# Designing a minibinder against YcnE

The target is YcnE, a putative monooxygenase from Trichococcus; the sequence shown may be one domain of it. The site combines a helical surface with the exposed edge of a neighbouring β-sheet.

Target sequence: MIVINAEFNIMPEQKQQFLNEISELIQASKQEEGCLSYQLYEAITDENNFVMVEKWENPQAIELHNATSHLQNFAKKVPDYSRDAPKITVSFVKE

Starting binder, 65 residues: RRVIELSESQRRMLERAQTDDPYSIFALMSLAVDLRVEGPTPDELRAFFAEQGLGEKYPYLELVD

Predicted starting complex, target first:
């Protein structure tokens, strides 16, 4: 199992658009083969800081996810919501 | 002194990771995940990506065993 944490720092004026579009990403991603979990969390102490916590069965599932149109369409919009690229942590969980 | 040899698909991921577009960090993640399971440690991958000119992007990508 592989766990991905993708951290986003969102400009306040773009927050609603970000939430609307990432909701579509979440819904599509949960239907993918090998997606065990795909959920967005907001920091209680910083309402513009979000983390996507993803759990994937294997590396191939991640490769296929990153190649989907719904991920690629979201990725090209990230500069509309944030000044920085997301900070991504990949954890390889032993079974 | 690990020598990392890329498959055709991994080479395409490396090329995409080297572009200046918003998808590049996700391409780097896909490449790093593929390579990590082949044996290279996070430190070896960090050194490899630095050699490819991706060192500044690597602070945005972390690999944890």
């Amino acid at each position: 199992m592989i766990v991905i944490n993708a951290e986003f720092n969102i400009m306040p004026e773009q927050k609603q658009q970000f939430l609307n579009e990432i909701s579509e990403l979440i819904q599509a991603s949960k239907q993918e083969e090998g997606c065990l979990s795909y959920q967005l969390y907001e920091a209680i102490t910083d309402e513009n800081n979000f983390v996507m916590v993803e759990k994937w069965e294997n590396p191939q599932a991640i490769e296929l996810h990153n190649a989907t149109s719904h991920l690629q369409n979201f990725a090209k919009k990230v500069p509309d919501y944030s000044r920085d690229a997301p900070k991504i942590t990949v954890s390889f969980v032993k079974e | 002194r690990r020598v990392i040899e890329l498959s055709e698909s991994q080479r395409r991921m490396l090329e995409r990771a080297q572009t200046d577009d918003p998808y590049s960090i996700f391409a780097l993640m896909s490449l790093a995940v593929d390579l990590r399971v082949e044996g290279p440690t996070p430190d070896e991958l960090r050194a490899f990506f630095a050699e490819q000119g991706l060192g500044e992007k690597y602070p945005y990508l972390e690999l944890v065993d």

The binder lays its second helix across the site and pairs a short strand with the sheet's edge. All structures and outcomes here are computed predictions, not measurements. Each mutant is made from and compared with the current lead, initially the starting design.

## The central helix and its neighbours

What do Y23M and V64K do together? Binder Y23 hydrogen-bonds to the backbone of target N66 and touches N66, L71 and Q72. Binder V64 forms backbone hydrogen bonds with target V90 and F92.

Result: The pair is predicted to diminish binding and is dropped. M23 touches target Q72 and A75 but loses the hydrogen bond, a plausible cause. K64 keeps the strand pairing and adds contact with target T89.

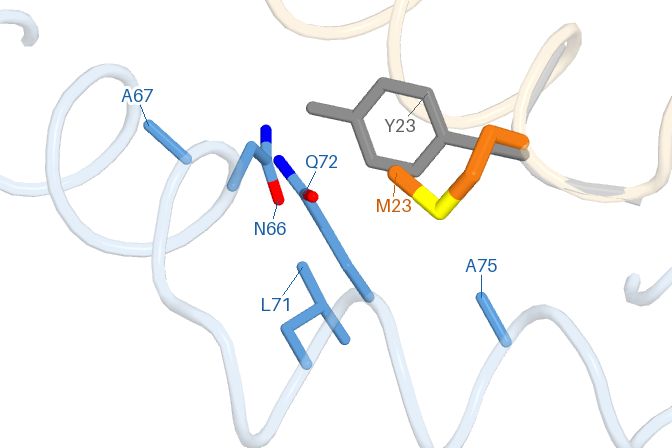
Y23M beside target N66, L71 and Q72, with the old side chain gray, the new one orange and target residues blue. These views use one predicted model apiece and draw its polar contacts as dashes; the text follows the consensus of the predictions, so the two can differ.

How does the design respond to S9R and I25L? S9, in the binder's first helix, has no stable target contact, while I25 rests against target P86 and I88.

Result: This mutant is predicted to boost binding and becomes the current lead. R9 forms a salt bridge with target E63, L25 keeps the same partners, and binder V37 gains target F92. The new charge pair is the likeliest explanation, though the edits are not separated.

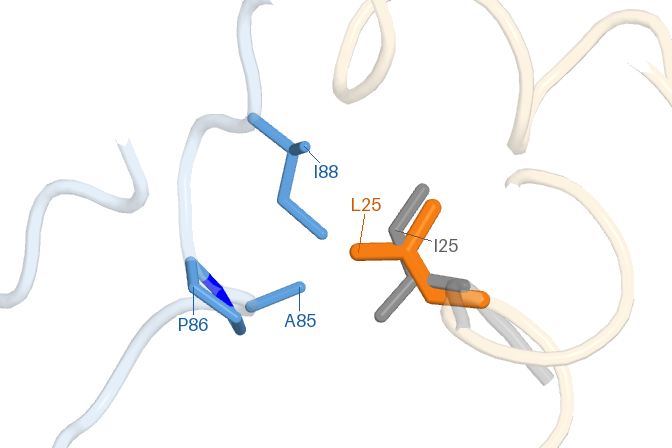
I25L beside target A85, P86 and I88.

What follows from F26Y and P59R? Binder F26 contacts target L71, A75 and I88, and its backbone hydrogen-bonds to N66. The binder's P59 only grazes target K87.

Result: The edits are predicted to boost binding, and both join the current lead. Y26 keeps the backbone bond and trades contact with target I88 for N66. R59 finds no lasting partner, and binder L63 loses target V90. These contacts do not clearly explain the gain.

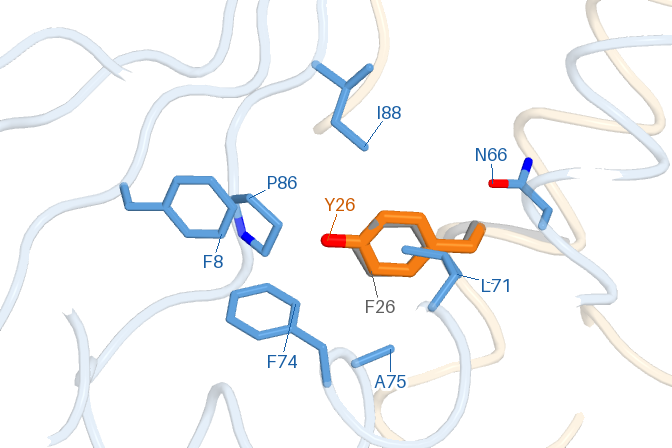
F26Y among target N66, L71, A75 and I88.

What if Y23M accompanies the reversal Y26F? Both binder tyrosines lie against target N66, L71 and A75, and Y23 also reaches Q72.

Result: Replacing both is predicted to diminish binding, so the current lead stays. M23 keeps its neighbours but lacks the hydrogen bond to target N66, and F26 exchanges side-chain contact with N66 and L71 for I88. Binder S30 also loses its bond to N66, suggesting that a weakened polar network is responsible.

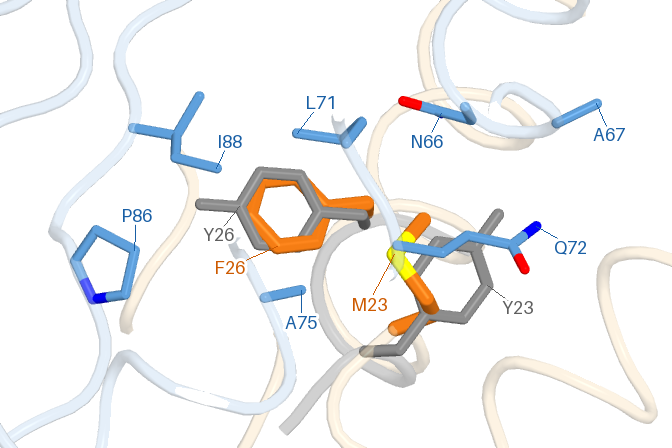
Y23M and Y26F near target N66, L71, A75 and I88.

## The sheet edge and the helix beside it

How do R36H and V64K fare? Binder R36 leans on target F92, and V64 pairs through its backbone with target V90 and F92.

Result: They are predicted to diminish binding sharply and are discarded. The mutant cannot be placed reliably on the target, so its contacts are unknown. Disturbing two neighbours of F92 at once may loosen this end of the interface.

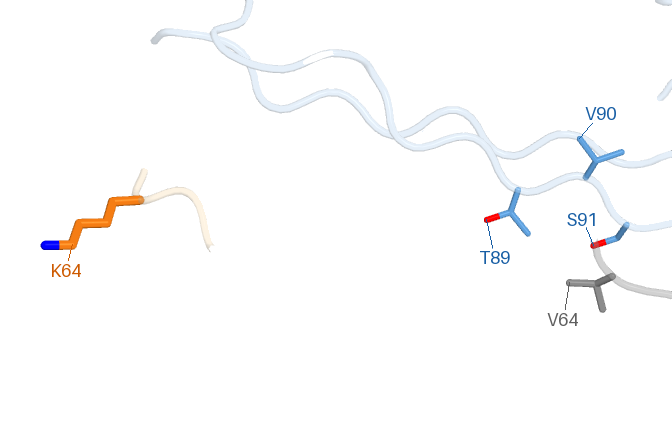
V64K near target T89, V90 and S91, with the mutant laid onto the current lead's pose.

What happens when V64K comes with M29K? Binder M29 sits among target I4, I88 and V90, while V64 pairs with the sheet's edge.

Result: This combination is predicted to diminish binding and is not kept. K29 retains target I4 and I88 but loses V90; K64 preserves its backbone bonds and touches T89. A likely cost is placing lysine's charge among hydrophobic side chains that cannot compensate for lost water.

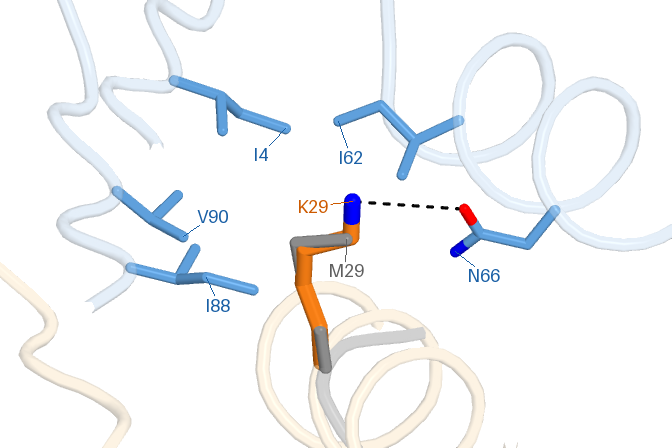
M29K among target I4, I88 and V90.

What is the effect of Y60H with E62Q? Binder Y60 touches target A85 and shares a backbone hydrogen bond with I88. Binder E62 pairs with the backbone of target I88 and V90.

Result: Predicted binding is about the same, and the current lead stands. Those contacts all persist, and Q62 also touches target T89. The tolerance probably reflects strand pairing's reliance on main-chain atoms, which neither edit removes.

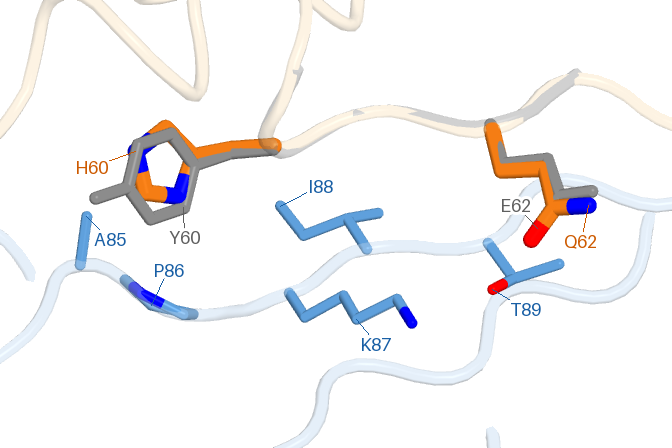
Y60H and E62Q along target A85, I88 and T89.

Where does Y26F plus V64K leave the design? Binder Y26 nestles against target N66, L71 and A75, and V64 bonds to the backbone of V90 and F92.

Result: Little changes in predicted binding, and neither edit is adopted. The F26 ring swaps target N66 for I88, K64 adds T89, and binder M29 shifts from target I88 and V90 toward I62. Both edits are tolerated here, so V64K alone seems unlikely to explain the earlier losses.

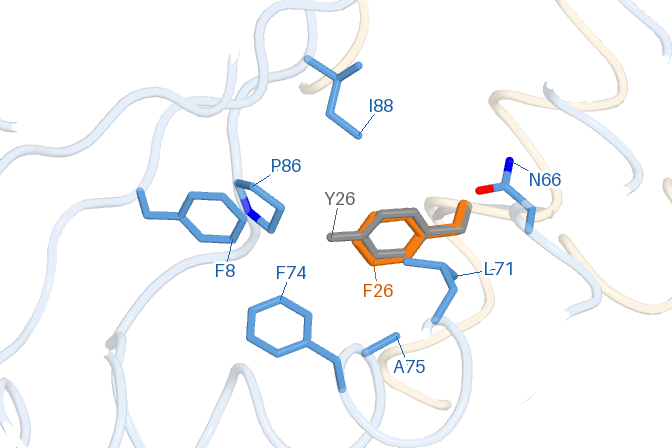
Y26F surrounded by target N66, L71, A75 and I88.

What about R36H with Y60H? Binder R36 contacts target F92, while Y60 meets A85 and the backbone of I88.

Result: The mutant is predicted to bind about as well as the current lead, which is retained. Both histidines keep their predecessors' contacts, although binder V37 loses target P59 and F92. Histidine apparently supplies enough surface at both positions.

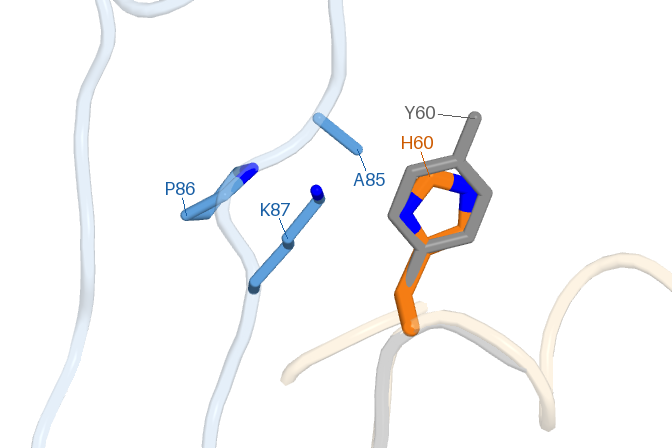
Y60H next to target A85, P86 and K87.

And how does R36H behave alongside Y26F? The edits alter the binder's contact with target F92 and its ring against N66, L71 and A75, respectively.

Result: Predicted binding holds roughly level, leaving the current lead in place. H36 still touches target F92, F26 again trades N66 for I88 while keeping its backbone bond, and binder V37 loses F92. R36H and V64K are thus each tolerated in other pairings, and the contacts do not explain their large joint penalty.

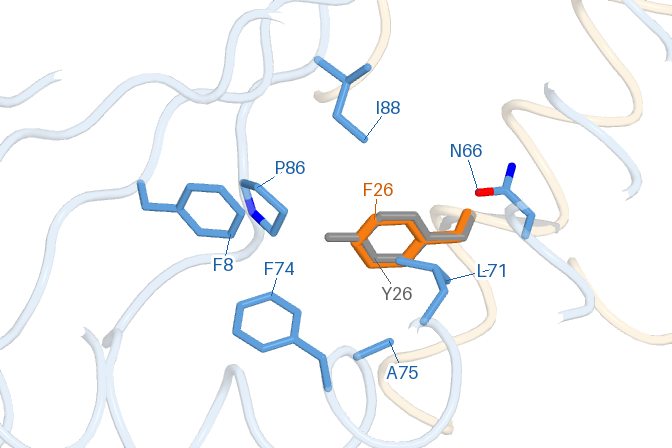
Y26F with target N66, L71, A75 and I88 nearby.

## The helical face and the interface rim

What comes of Y23M and V37S? Binder Y23 bonds to the backbone of target N66 and contacts L71, Q72 and A75. Binder V37 touches target P59 and F92.

Result: Together they are predicted to diminish binding and are set aside. M23 retains only target Q72 and A75, and S37 merely brushes P59. Binder D34 is no longer near the like-charged target E63, but any relief seems outweighed by the lost packing and hydrogen bond.

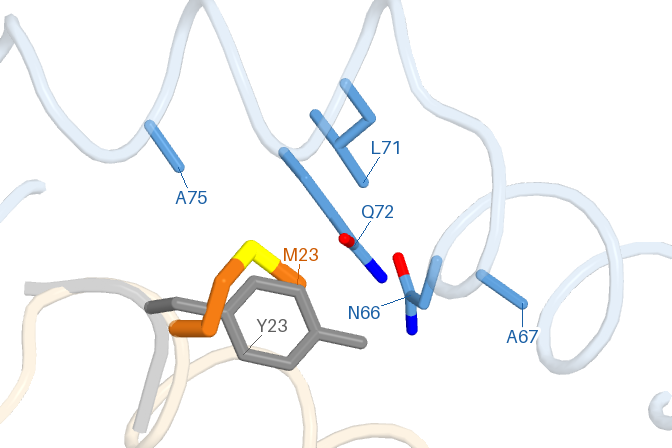
Y23M facing target N66, L71, Q72 and A75.

How do Y60F and L61V affect the interface? Binder Y60 touches target A85 and bonds to the backbone of I88, while L61 presses against I88.

Result: These edits are predicted to diminish binding, and neither carries forward. F60 keeps its contacts, but V61 scarcely reaches target I88. The shorter side chain is the likelier cause, and gains elsewhere, including a backbone hydrogen bond from binder R59 to target K87, apparently do not compensate.

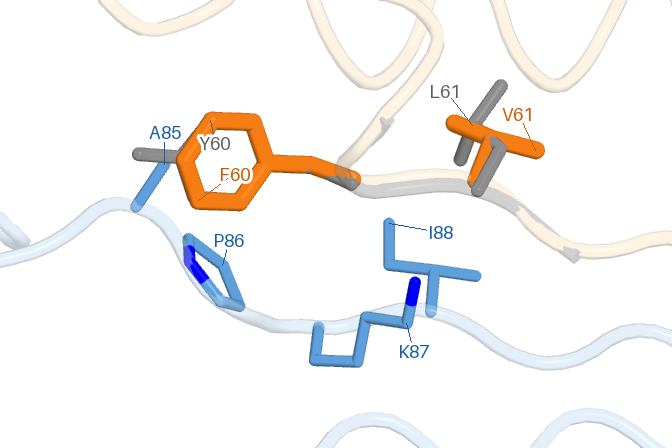
Y60F and L61V beside target A85, K87 and I88.

What happens with Y23M and the reversal R9S? Binder R9 forms the salt bridge with target E63, and Y23 spans N66, L71, Q72 and A75.

Result: The pair is predicted to diminish binding greatly and is rejected. S9 makes no persistent contact, M23 holds only target Q72 and A75, and binder P22 loses target P79. The drop exceeds those of the earlier Y23M mutants, which supports a contribution from the salt bridge.

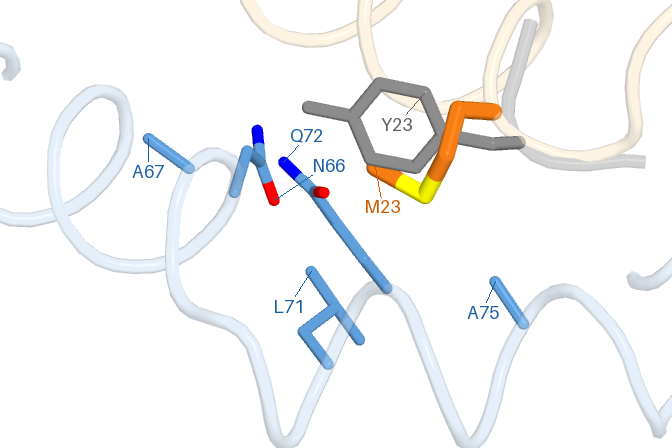
Y23M alongside target N66, L71, Q72 and A75.

What do S30T and V37L change? Binder S30 hydrogen-bonds to target N66, and V37 lies against target P59 and F92.

Result: Predicted binding is essentially unchanged, so the current lead remains. T30 keeps the bond and adds target E63, while L37 keeps the same partners. Elsewhere, binder Y26 loses its backbone bond to N66, and Y23 and V33 lose target L71 and P59, respectively. Gains and losses may cancel.

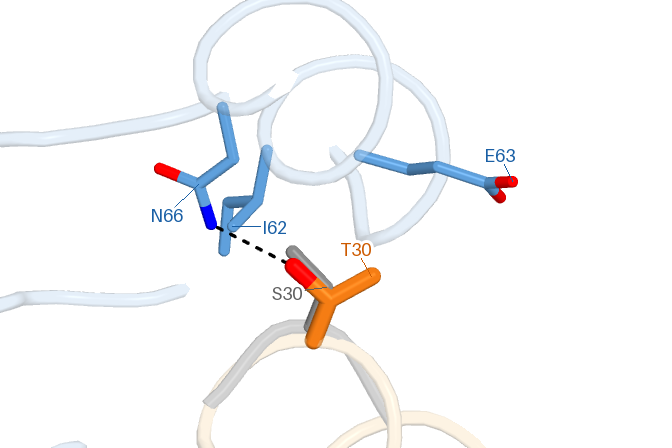
S30T near target I62, E63 and N66.

How does a mutant carrying M13K and R36G fare? In the current lead, binder M13 touches target E63, and R36 rests on target F92.

Result: It is predicted to diminish binding severely and is not kept. No dependable bound arrangement emerges, so any explanation is tentative. Glycine removes the side chain facing F92 and may destabilize the helix, but K13 could also contribute, perhaps by repelling binder R9.

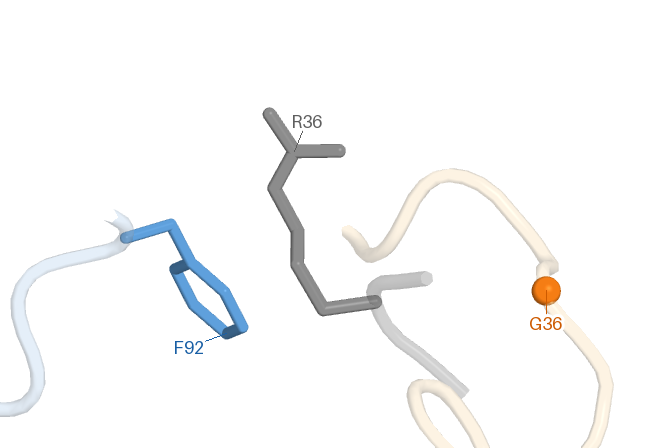
R36G beside target F92, with the mutant superimposed on the current lead's pose.

What does Y23M do in combination with S30G? Binder Y23 and S30 both hydrogen-bond to target N66, the tyrosine to its backbone.

Result: These edits are predicted to diminish binding steeply and are dropped. The modelled complex is too uncertain to assign contacts. Removing both hydroxyl groups plausibly undoes the hold on N66, and glycine may also loosen the helix.

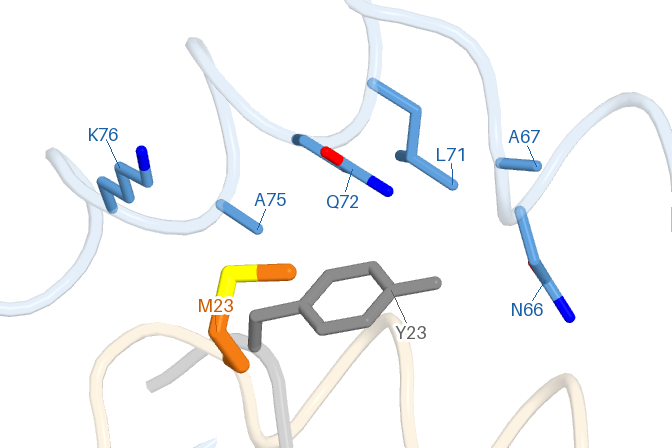
Y23M shown with target N66, L71, Q72 and A75.

## The whole interface

The best design carries S9R, I25L, F26Y and P59R, and is predicted to bind far better than the starting design.

Final sequence: RRVIELSERQRRMLERAQTDDPYSLYALMSLAVDLRVEGPTPDELRAFFAEQGLGEKYRYLELVD

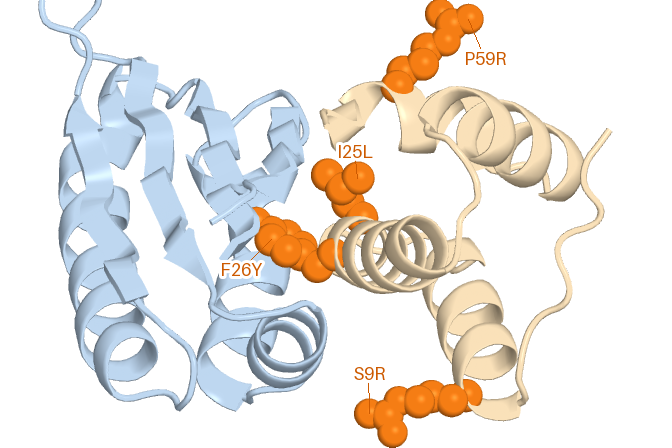
The final complex, with the target pale blue, the binder pale orange and side chains that differ from the start as orange spheres.

On the target's helical face, the predictions favor arginine at binder position 9 opposite target E63, tyrosine at 23 to pack and bond to the backbone of N66, and a small hydroxyl-bearing residue at 30, also facing N66. Position 26 accepts tyrosine or phenylalanine. Toward the sheet, they favor hydrophobic side chains: leucine at 25 and 61 against target I88, and methionine at 29 among I4, I88 and V90. Binder positions 60, 62 and 64 pair through their backbones and allow some side-chain variety. Near target F92, arginine at 36 and valine or leucine at 37 fit well.

Because the edits come in pairs, individual preferences remain inferences. The predictions favor avoiding methionine at binder position 23, lysine at 29, shorter side chains at 37 and 61, glycine in the central helix, and R36H combined with V64K.